Editing a nanobody against the ribonuclease VapC

The starting design is a 124-residue nanobody that rests all three of its binding loops on a largely helical face of ribonuclease VapC from an unclassified Candidatus Kentron.

Target sequence: MMLLDTHIWIRWLSGKSLPRTILSLVETTDPLAISAISCWELVLLSKRNRIKLPLPADEWIERGTMAVGIQCLPLDERILVLAASLSEHHRDPADRMIIATAIAYDAELISFDAIFSDYATSSGLKLIA

Starting design: QVQLVESVGGLVQPGDSLRLSCAASGPTFRILLMAWFRQVPGKEREFVSHIRVLGPPKYADSVEGRFTISRDSAKRTVYLQMNTLAPEDTAAYYCAASTRDSDDANDPSTYDSWGQGTLVTVSS

A model of the two together, with the target as the first chain:
């Protein structure tokens, strides 16, 4: 299973540029997933005018998951406890929940953010950058 | 590795309607953009309509208001409802698909996969 971080998910579905290796993985890999926290991040980015959505956010999320065969992985108490217990390499709650989701599902995380590599050492995160 | 199969076209009279379908099959590829193009012999392929997973459909000016594109995501199928057909609509119609969305979706070079084409003839 591969897990997309929020920015990879949005850029791919919006037709924005991605590194060739990442683009190849998202086009051909199954199963592919996002964390439910990425839906929350999408709404915030839209409210803050960091992205423009051509559809209402709830419809965009449904089409960007179910219609393209991407699983939306839920946050449960196990993942929340793990996210809170991670080393303090990175303080953003949304990113910590994505990392904890990847670890809990034994998924490879696809992300541009090199700071996540610290969690590969400290917490066993499988990272593709 | 996406294979596209169009429905059979046909011979119709001016003012008639015809519905084309195009089904995608093959391994698990994510299709974000589907389109119809058409070609008259001796001319380049002409954009007709496209539909995005994550956006509204778009149409060429020559068909807007007469043609409607739609998608069944569960079946990975795109449809083209062609109403008020005229002799100028006579062409080979091609289904196209891309695994990526693009700002250049009217350009044939955007598309990764193509159907074999189906002939629609509107008598004059």
């Amino acid at each position: 299973m591969m897990l997309l971080d929020t920015h990879i998910w949005i850029r791919w579905l919006s037709g924005k540029s991605l590194p060739r290796t990442i683009l190849s993985l998202v086009e051909t890999t199954d199963p592919l997933a996002i964390s439910a926290i990425s839906c929350w991040e999408l709404v915030l980015l839209s409210k803050r005018n960091r992205i423009k959505l051509p559809l209402p956010a709830d419809e965009w999320i449904e089409r960007g998951t179910m219609a393209v065969g991407i699983q939306c992985l839920p946050l449960d108490e196990r993942i929340l406890v793990l996210a809170a217990s991670l080393s303090e390499h990175h303080r953003d709650p949304a990113d910590r929940m994505i990392i904890a989701t990847a670890i809990a599902y034994d998924a490879e995380l696809i992300s541009f953010d090199a700071i996540f590599s610290d969690y590969a050492t400290s917490s066993g995160l499988k990272l593709i950058a | 590795q996406v294979q596209l199969v169009e429905s059979v076209g046909g011979l119709v009279q001016p003012g008639d309607s015809l519905r084309l379908s195009c089904a995608a099959s093959g391994p698990t590829f994510r299709i974000l953009l589907m389109a119809w193009f058409r070609q008259v012999p001796g001319k380049e392929r002409e954009f007709v309509s496209h539909i995005r997973v994550l956006g509204p459909p778009k149409y060429a000016d020559s068909v807007e208001g007469r043609f409607t594109i739609s998608r069944d995501s569960a079946k990975r199928t795109v449809y083209l409802q062609m109403n008020t057909l005229a002799p100028e609509d006579t062409a080979a119609y091609y289904c196209a698909a891309s695994t990526r969305d693009s700002d250049d979706a009217n350009d044939p070079s955007t598309y990764d996969s193509w159907g074999q084409g189906t002939l629609v003839t509107v008598s004059s």

Residues are numbered sequentially along each chain, without an antibody numbering scheme. In CDR1, binder Arg30 lies against target Trp12, hydrogen-bonds to the target backbone and forms a salt bridge with target Asp30. In CDR2, Val53 and Leu54 cover a mostly hydrophobic patch made of target Leu13, Trp60, Arg63 and Val68. In CDR3, Thr99 and Arg100 meet target Glu27 and Leu23. All structures and outcomes here are computed predictions, untested by experiment.

1. Is F29L with L54K a neutral change for binding? No, it is predicted to be highly detrimental, so the start remains the working design. Binder Phe29 touches target Thr28, and Leu54 sits against target Leu13, Trp60 and Arg63, but the mutant cannot be placed reliably. Burying lysine beside an arginine may be costly, though neither edit is tested alone.

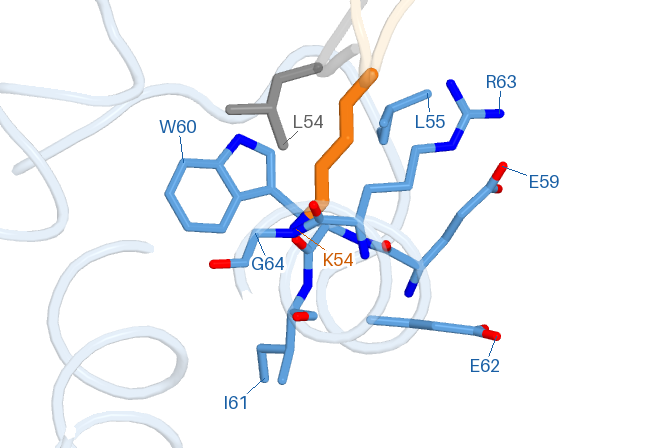
L54K overlaid on the starting pose near target Trp60 and Arg63, with the old side chain gray, the new one orange and target residues blue. The close-ups each come from a single predicted structure, whose polar contacts are dashed; only those that persist from model to model count as bonds in the text.

2. Do S98A, D101V and D112R damage the interface? No, predicted binding holds about level, and the working design stays. Val101 settles against target Gly15, which the aspartate only grazes, while binder positions 98 and 112 make no lasting contact before or after.

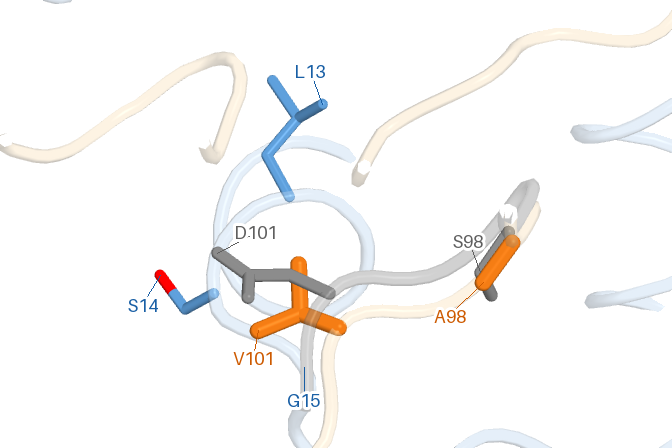
D101V and S98A, with target Leu13, Ser14 and Gly15.

3. Does the T28F, L54V, P56L mutant gain or lose affinity? It gains predicted affinity and becomes the working design. Phe28 keeps the contact with target Asp30 and adds target Thr28, while Val54 retains leucine's partners. Leu56 rests on target Leu55, where proline only brushes target Pro54. Broader nonpolar contact may explain the gain, but no single edit can claim it.

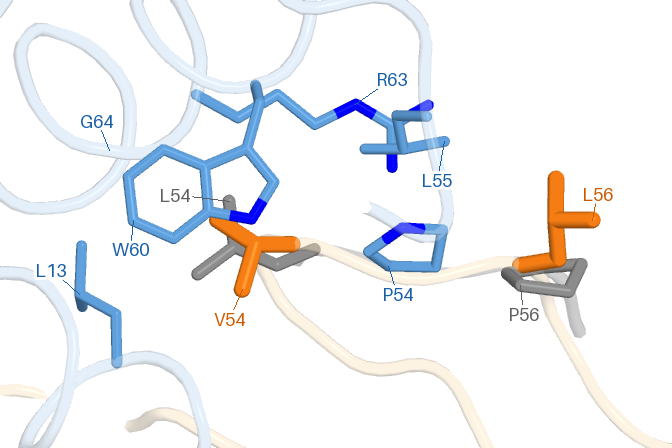
L54V and P56L, with target Leu13, Leu55, Trp60 and Arg63.

4. Are F29I, V54L and R100H neutral together? No, they are modelled as detrimental and are dropped. Ile29 and Leu54 add contacts with target Glu27 and Gly64 respectively, but His100 gives up arginine's contact with target Leu23 and its salt bridge to Glu27. Binder Arg30 also loses its bridge to target Asp30. The lost charge pairs probably outweigh the added packing.

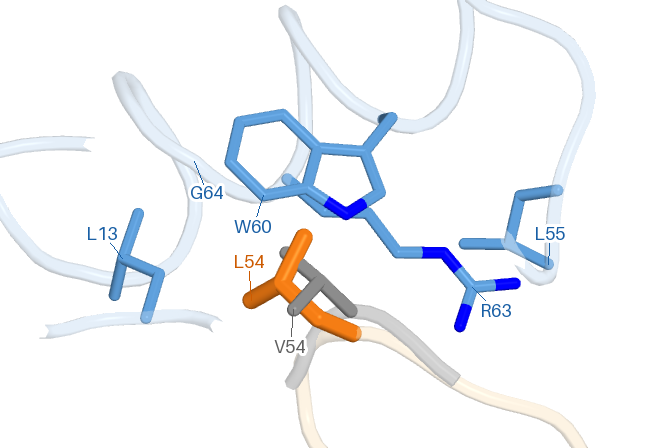
V54L, with target Leu13, Trp60, Arg63 and Gly64.

5. Can you tell whether F29W, R52L and L56S harm the interface? Yes, binding is expected to suffer badly, and the mutant is set aside. Trp29 loses phenylalanine's hold on target Thr28, and Ser56 loses leucine's on target Leu55. Binder position 52 stays marginal either way. Thinner packing in both CDR1 and CDR2 is a plausible cause.

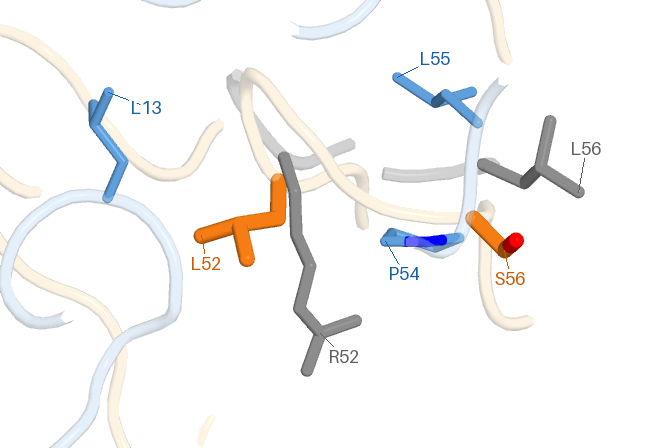
L56S and R52L, with target Leu13, Pro54 and Leu55.

6. Does V53W with T99K raise or lower affinity? Predicted affinity falls sharply, so neither is kept. Trp53 reaches target Leu13 and Trp60, while binder Val54 loses both, along with target Arg63, as though crowded out by the ring. Lys99 still touches target Glu27 but lacks threonine's hydrogen bond, and forms no salt bridge despite its charge.

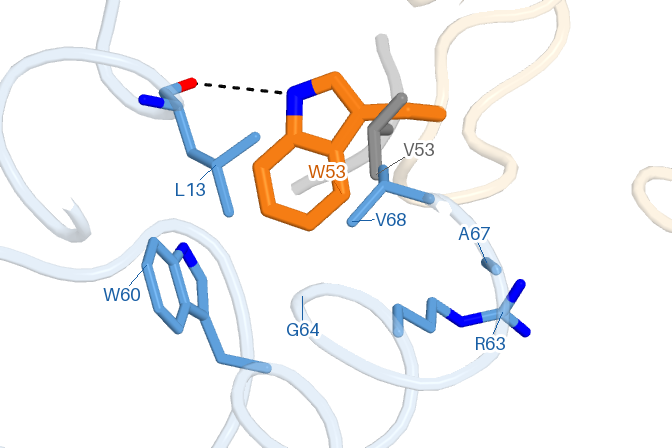
V53W, with target Leu13, Trp60, Arg63 and Val68.

7. Is F29R with D112T neutral as far as binding goes? No, it is predicted to be beneficial, and both edits enter the working design. Arg29 keeps the contact with target Thr28 and adds a salt bridge to target Glu27. Binder position 112 remains off the interface, so the new charge pair is the likelier explanation, though it is not isolated.

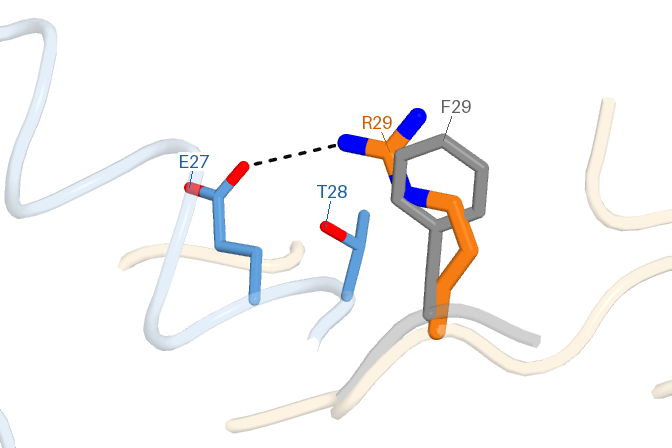
F29R, with target Glu27 and Thr28.

8. Do D101L and A105E damage the interface? No, they are expected to benefit binding and are carried forward. Leu101 lies against target Leu13 and Gly15, which aspartate hardly reaches, while Glu105 finds no stable partner. Binder Arg30 trades target Val68 for Ile70, and binder Val53 gains target Ala67. Leucine may suit this nonpolar spot by reaching further than the valine of mutant 2.

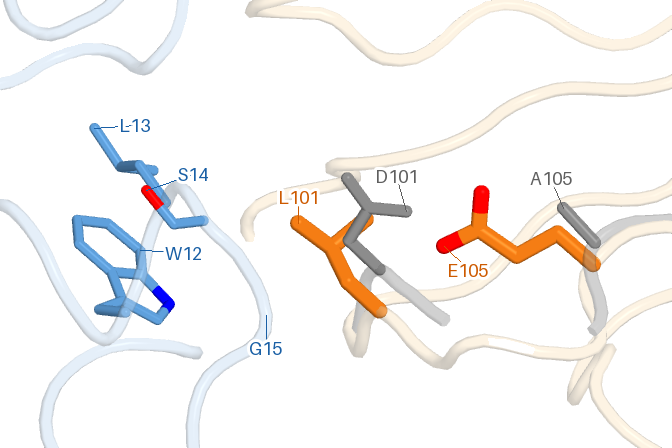
D101L and A105E, with the target stretch from Trp12 to Gly15.

9. Does the R29F, R52K mutant gain or lose affinity against the working design? It loses computed affinity and is discarded. Local contacts explain little: binder residue 29 touches target Thr28 either way, its salt bridge already absent from the working design, and position 52 stays peripheral. Losses elsewhere may matter, as binder Arg30, Arg100 and Leu101 stop packing against target Glu27, Leu23 and Leu13 respectively.

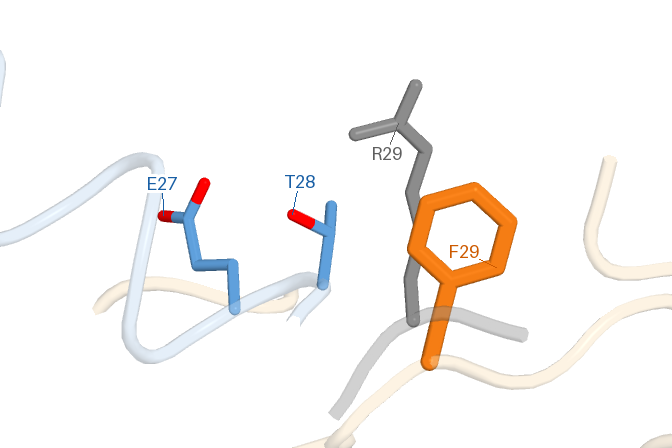
R29F, with target Glu27 and Thr28.

10. Is G55T with L101F a neutral change? No, it is modelled as strongly detrimental and is not adopted. Phe101 keeps leucine's partners, and Thr55 adds target Pro54. However, binder Val53 loses its backbone hydrogen bond to target Arg63, and binder Arg30 loses packing against target Glu27 and Ile70. CDR2 may need glycine's backbone freedom, or the ring may be too bulky.

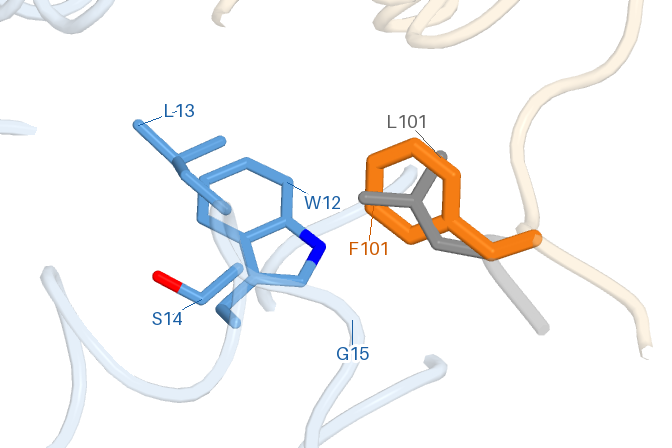
L101F, with target Leu13 and Gly15.

11. Would L32F and V53L hurt the interface? Yes, predicted binding suffers greatly, and the working design stands. Binder Phe32 keeps target Leu13 but loses Trp12, while Leu53 keeps target Val68 but loses Ala67. Binder Arg30 also parts from target Glu27. Larger side chains making fewer contacts suggest a fit that is already snug.

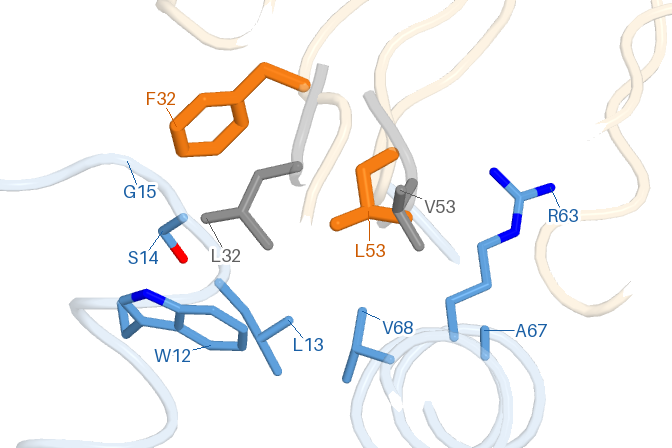
V53L and L32F, with target Trp12, Leu13, Ala67 and Val68.

12. Does affinity rise or fall with R30E and T99F? It is predicted to fall, and both are rejected. Arg30 packs among target Trp12, Glu27, Leu32 and Ile70, pairs with target Asp30, and bonds to the backbone of target Val26, Thr29, Val68 and Gly69. Glutamate keeps none of this, presumably because it is negative and cannot donate those bonds. Phe99 touches target Glu27 without threonine's hydrogen bond.

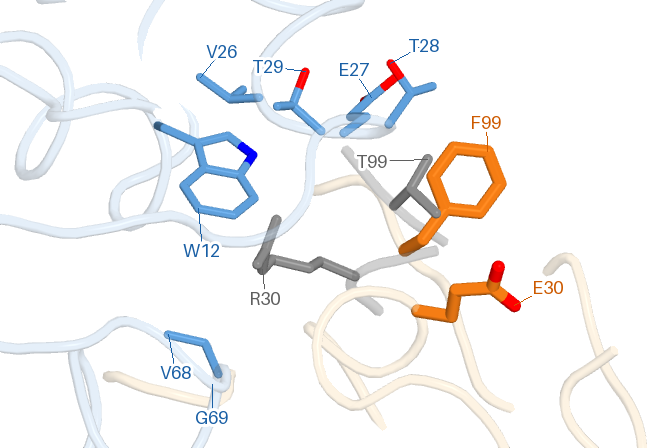
R30E and T99F, with target Trp12, Glu27, Thr29 and Val68.

13. Are R52V, T99V and R100K neutral for binding? No, the computed penalty is large, and none is retained. Val99 lacks the hydroxyl that bonds to target Glu27, and Lys100 loses both the Glu27 salt bridge and the contact with target Leu23. Binder position 52 remains marginal. Positive charge alone seems unable to replace arginine's reach and shape.

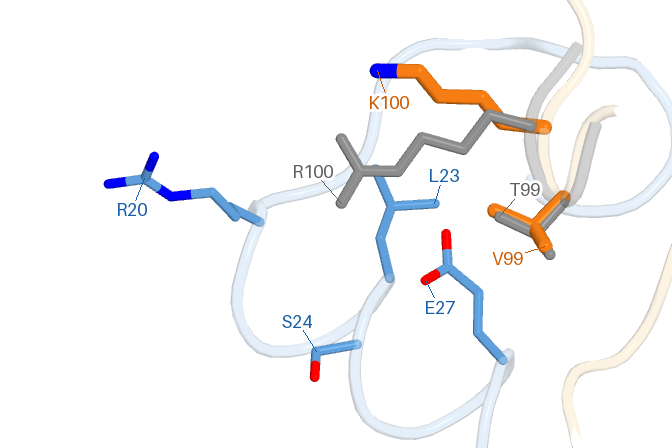
R100K and T99V, with target Leu23 and Glu27.

14. Do R30K, L32E and T99I damage the interface? Yes, binding is expected to suffer severely, so they are left behind. The pose shifts, and Lys30 holds only target Trp12 and Val68. Glu32 leaves target Trp12 and Leu13, probably because a carboxylate suits that oily surface poorly, and Ile99 loses target Glu27.

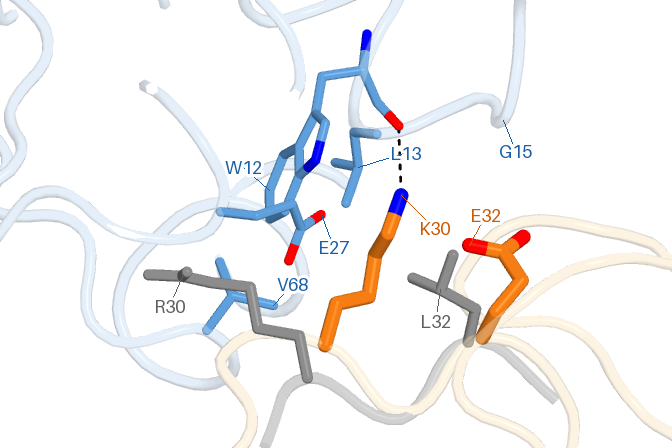
R30K and L32E, with the earlier binder overlaid on the new pose near target Trp12, Leu13 and Val68.

15. Does the R52T, V54Y mutant gain or lose affinity? It loses a great deal of predicted affinity and is not kept. Thr52 gives up arginine's faint contacts. Tyr54 adds hydrogen bonds to target Trp60 and the backbone of target Leu13, but binder Arg30 loses its salt bridge, and binder Leu32 and Val53 leave target Leu13 and Ala67. Fitting the ring may pull neighbouring residues out of place.

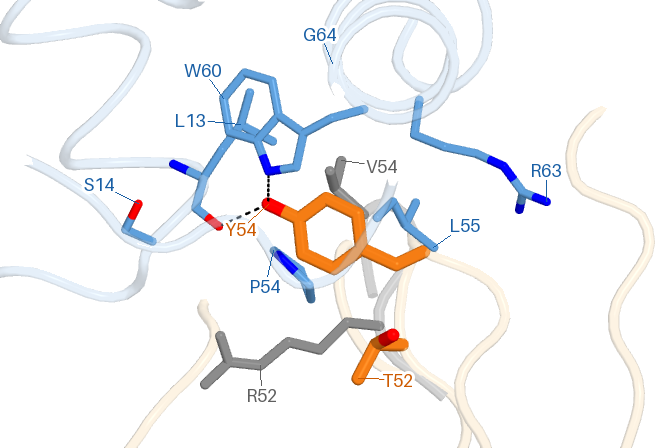
V54Y and R52T, with target Leu13, Leu55, Trp60 and Arg63.

The best design overall is mutant 8, which carries T28F, F29R, L54V, P56L, D101L, A105E and D112T. It is predicted to bind far better than the start, through a confidently modelled interface.

Final design: QVQLVESVGGLVQPGDSLRLSCAASGPFRRILLMAWFRQVPGKEREFVSHIRVVGLPKYADSVEGRFTISRDSAKRTVYLQMNTLAPEDTAAYYCAASTRLSDDENDPSTYTSWGQGTLVTVSS

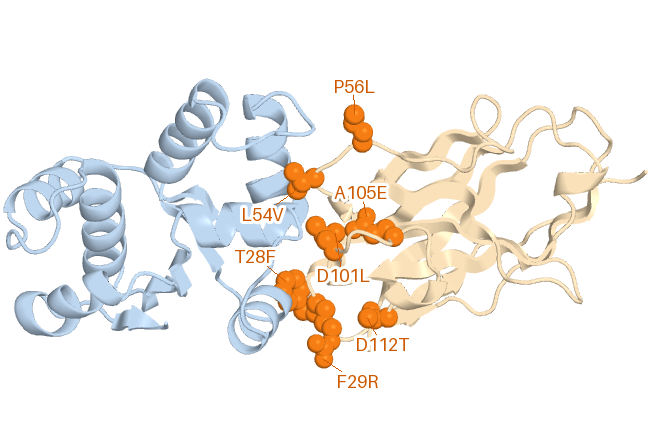
The final complex, with the target pale blue, the binder pale orange and side chains that differ from the start as orange spheres.

The predictions favor a binder anchored by Arg30, which meets both the target's backbone and its Asp30, with binder Thr99 and Arg100 offering target Glu27 a hydroxyl and a positive charge. Binder Phe28 and Arg29 appear to suit the same acidic edge. On the hydrophobic side, they favor moderately sized aliphatic residues: binder Leu32, Val54 and Leu101 around target Leu13, Val53 against target Ala67 and Val68, and Leu56 on target Leu55, with binder Gly55 retained.

They disfavor charge at binder positions 32 and 54, aromatic bulk at 32, 53, 54 and 101, and replacement of binder Arg30, Thr99 or Arg100, even by similar residues. Because every mutant combines edits, these preferences are inferences. Across them, a new contact seems worthwhile mainly when the existing anchors stay in place.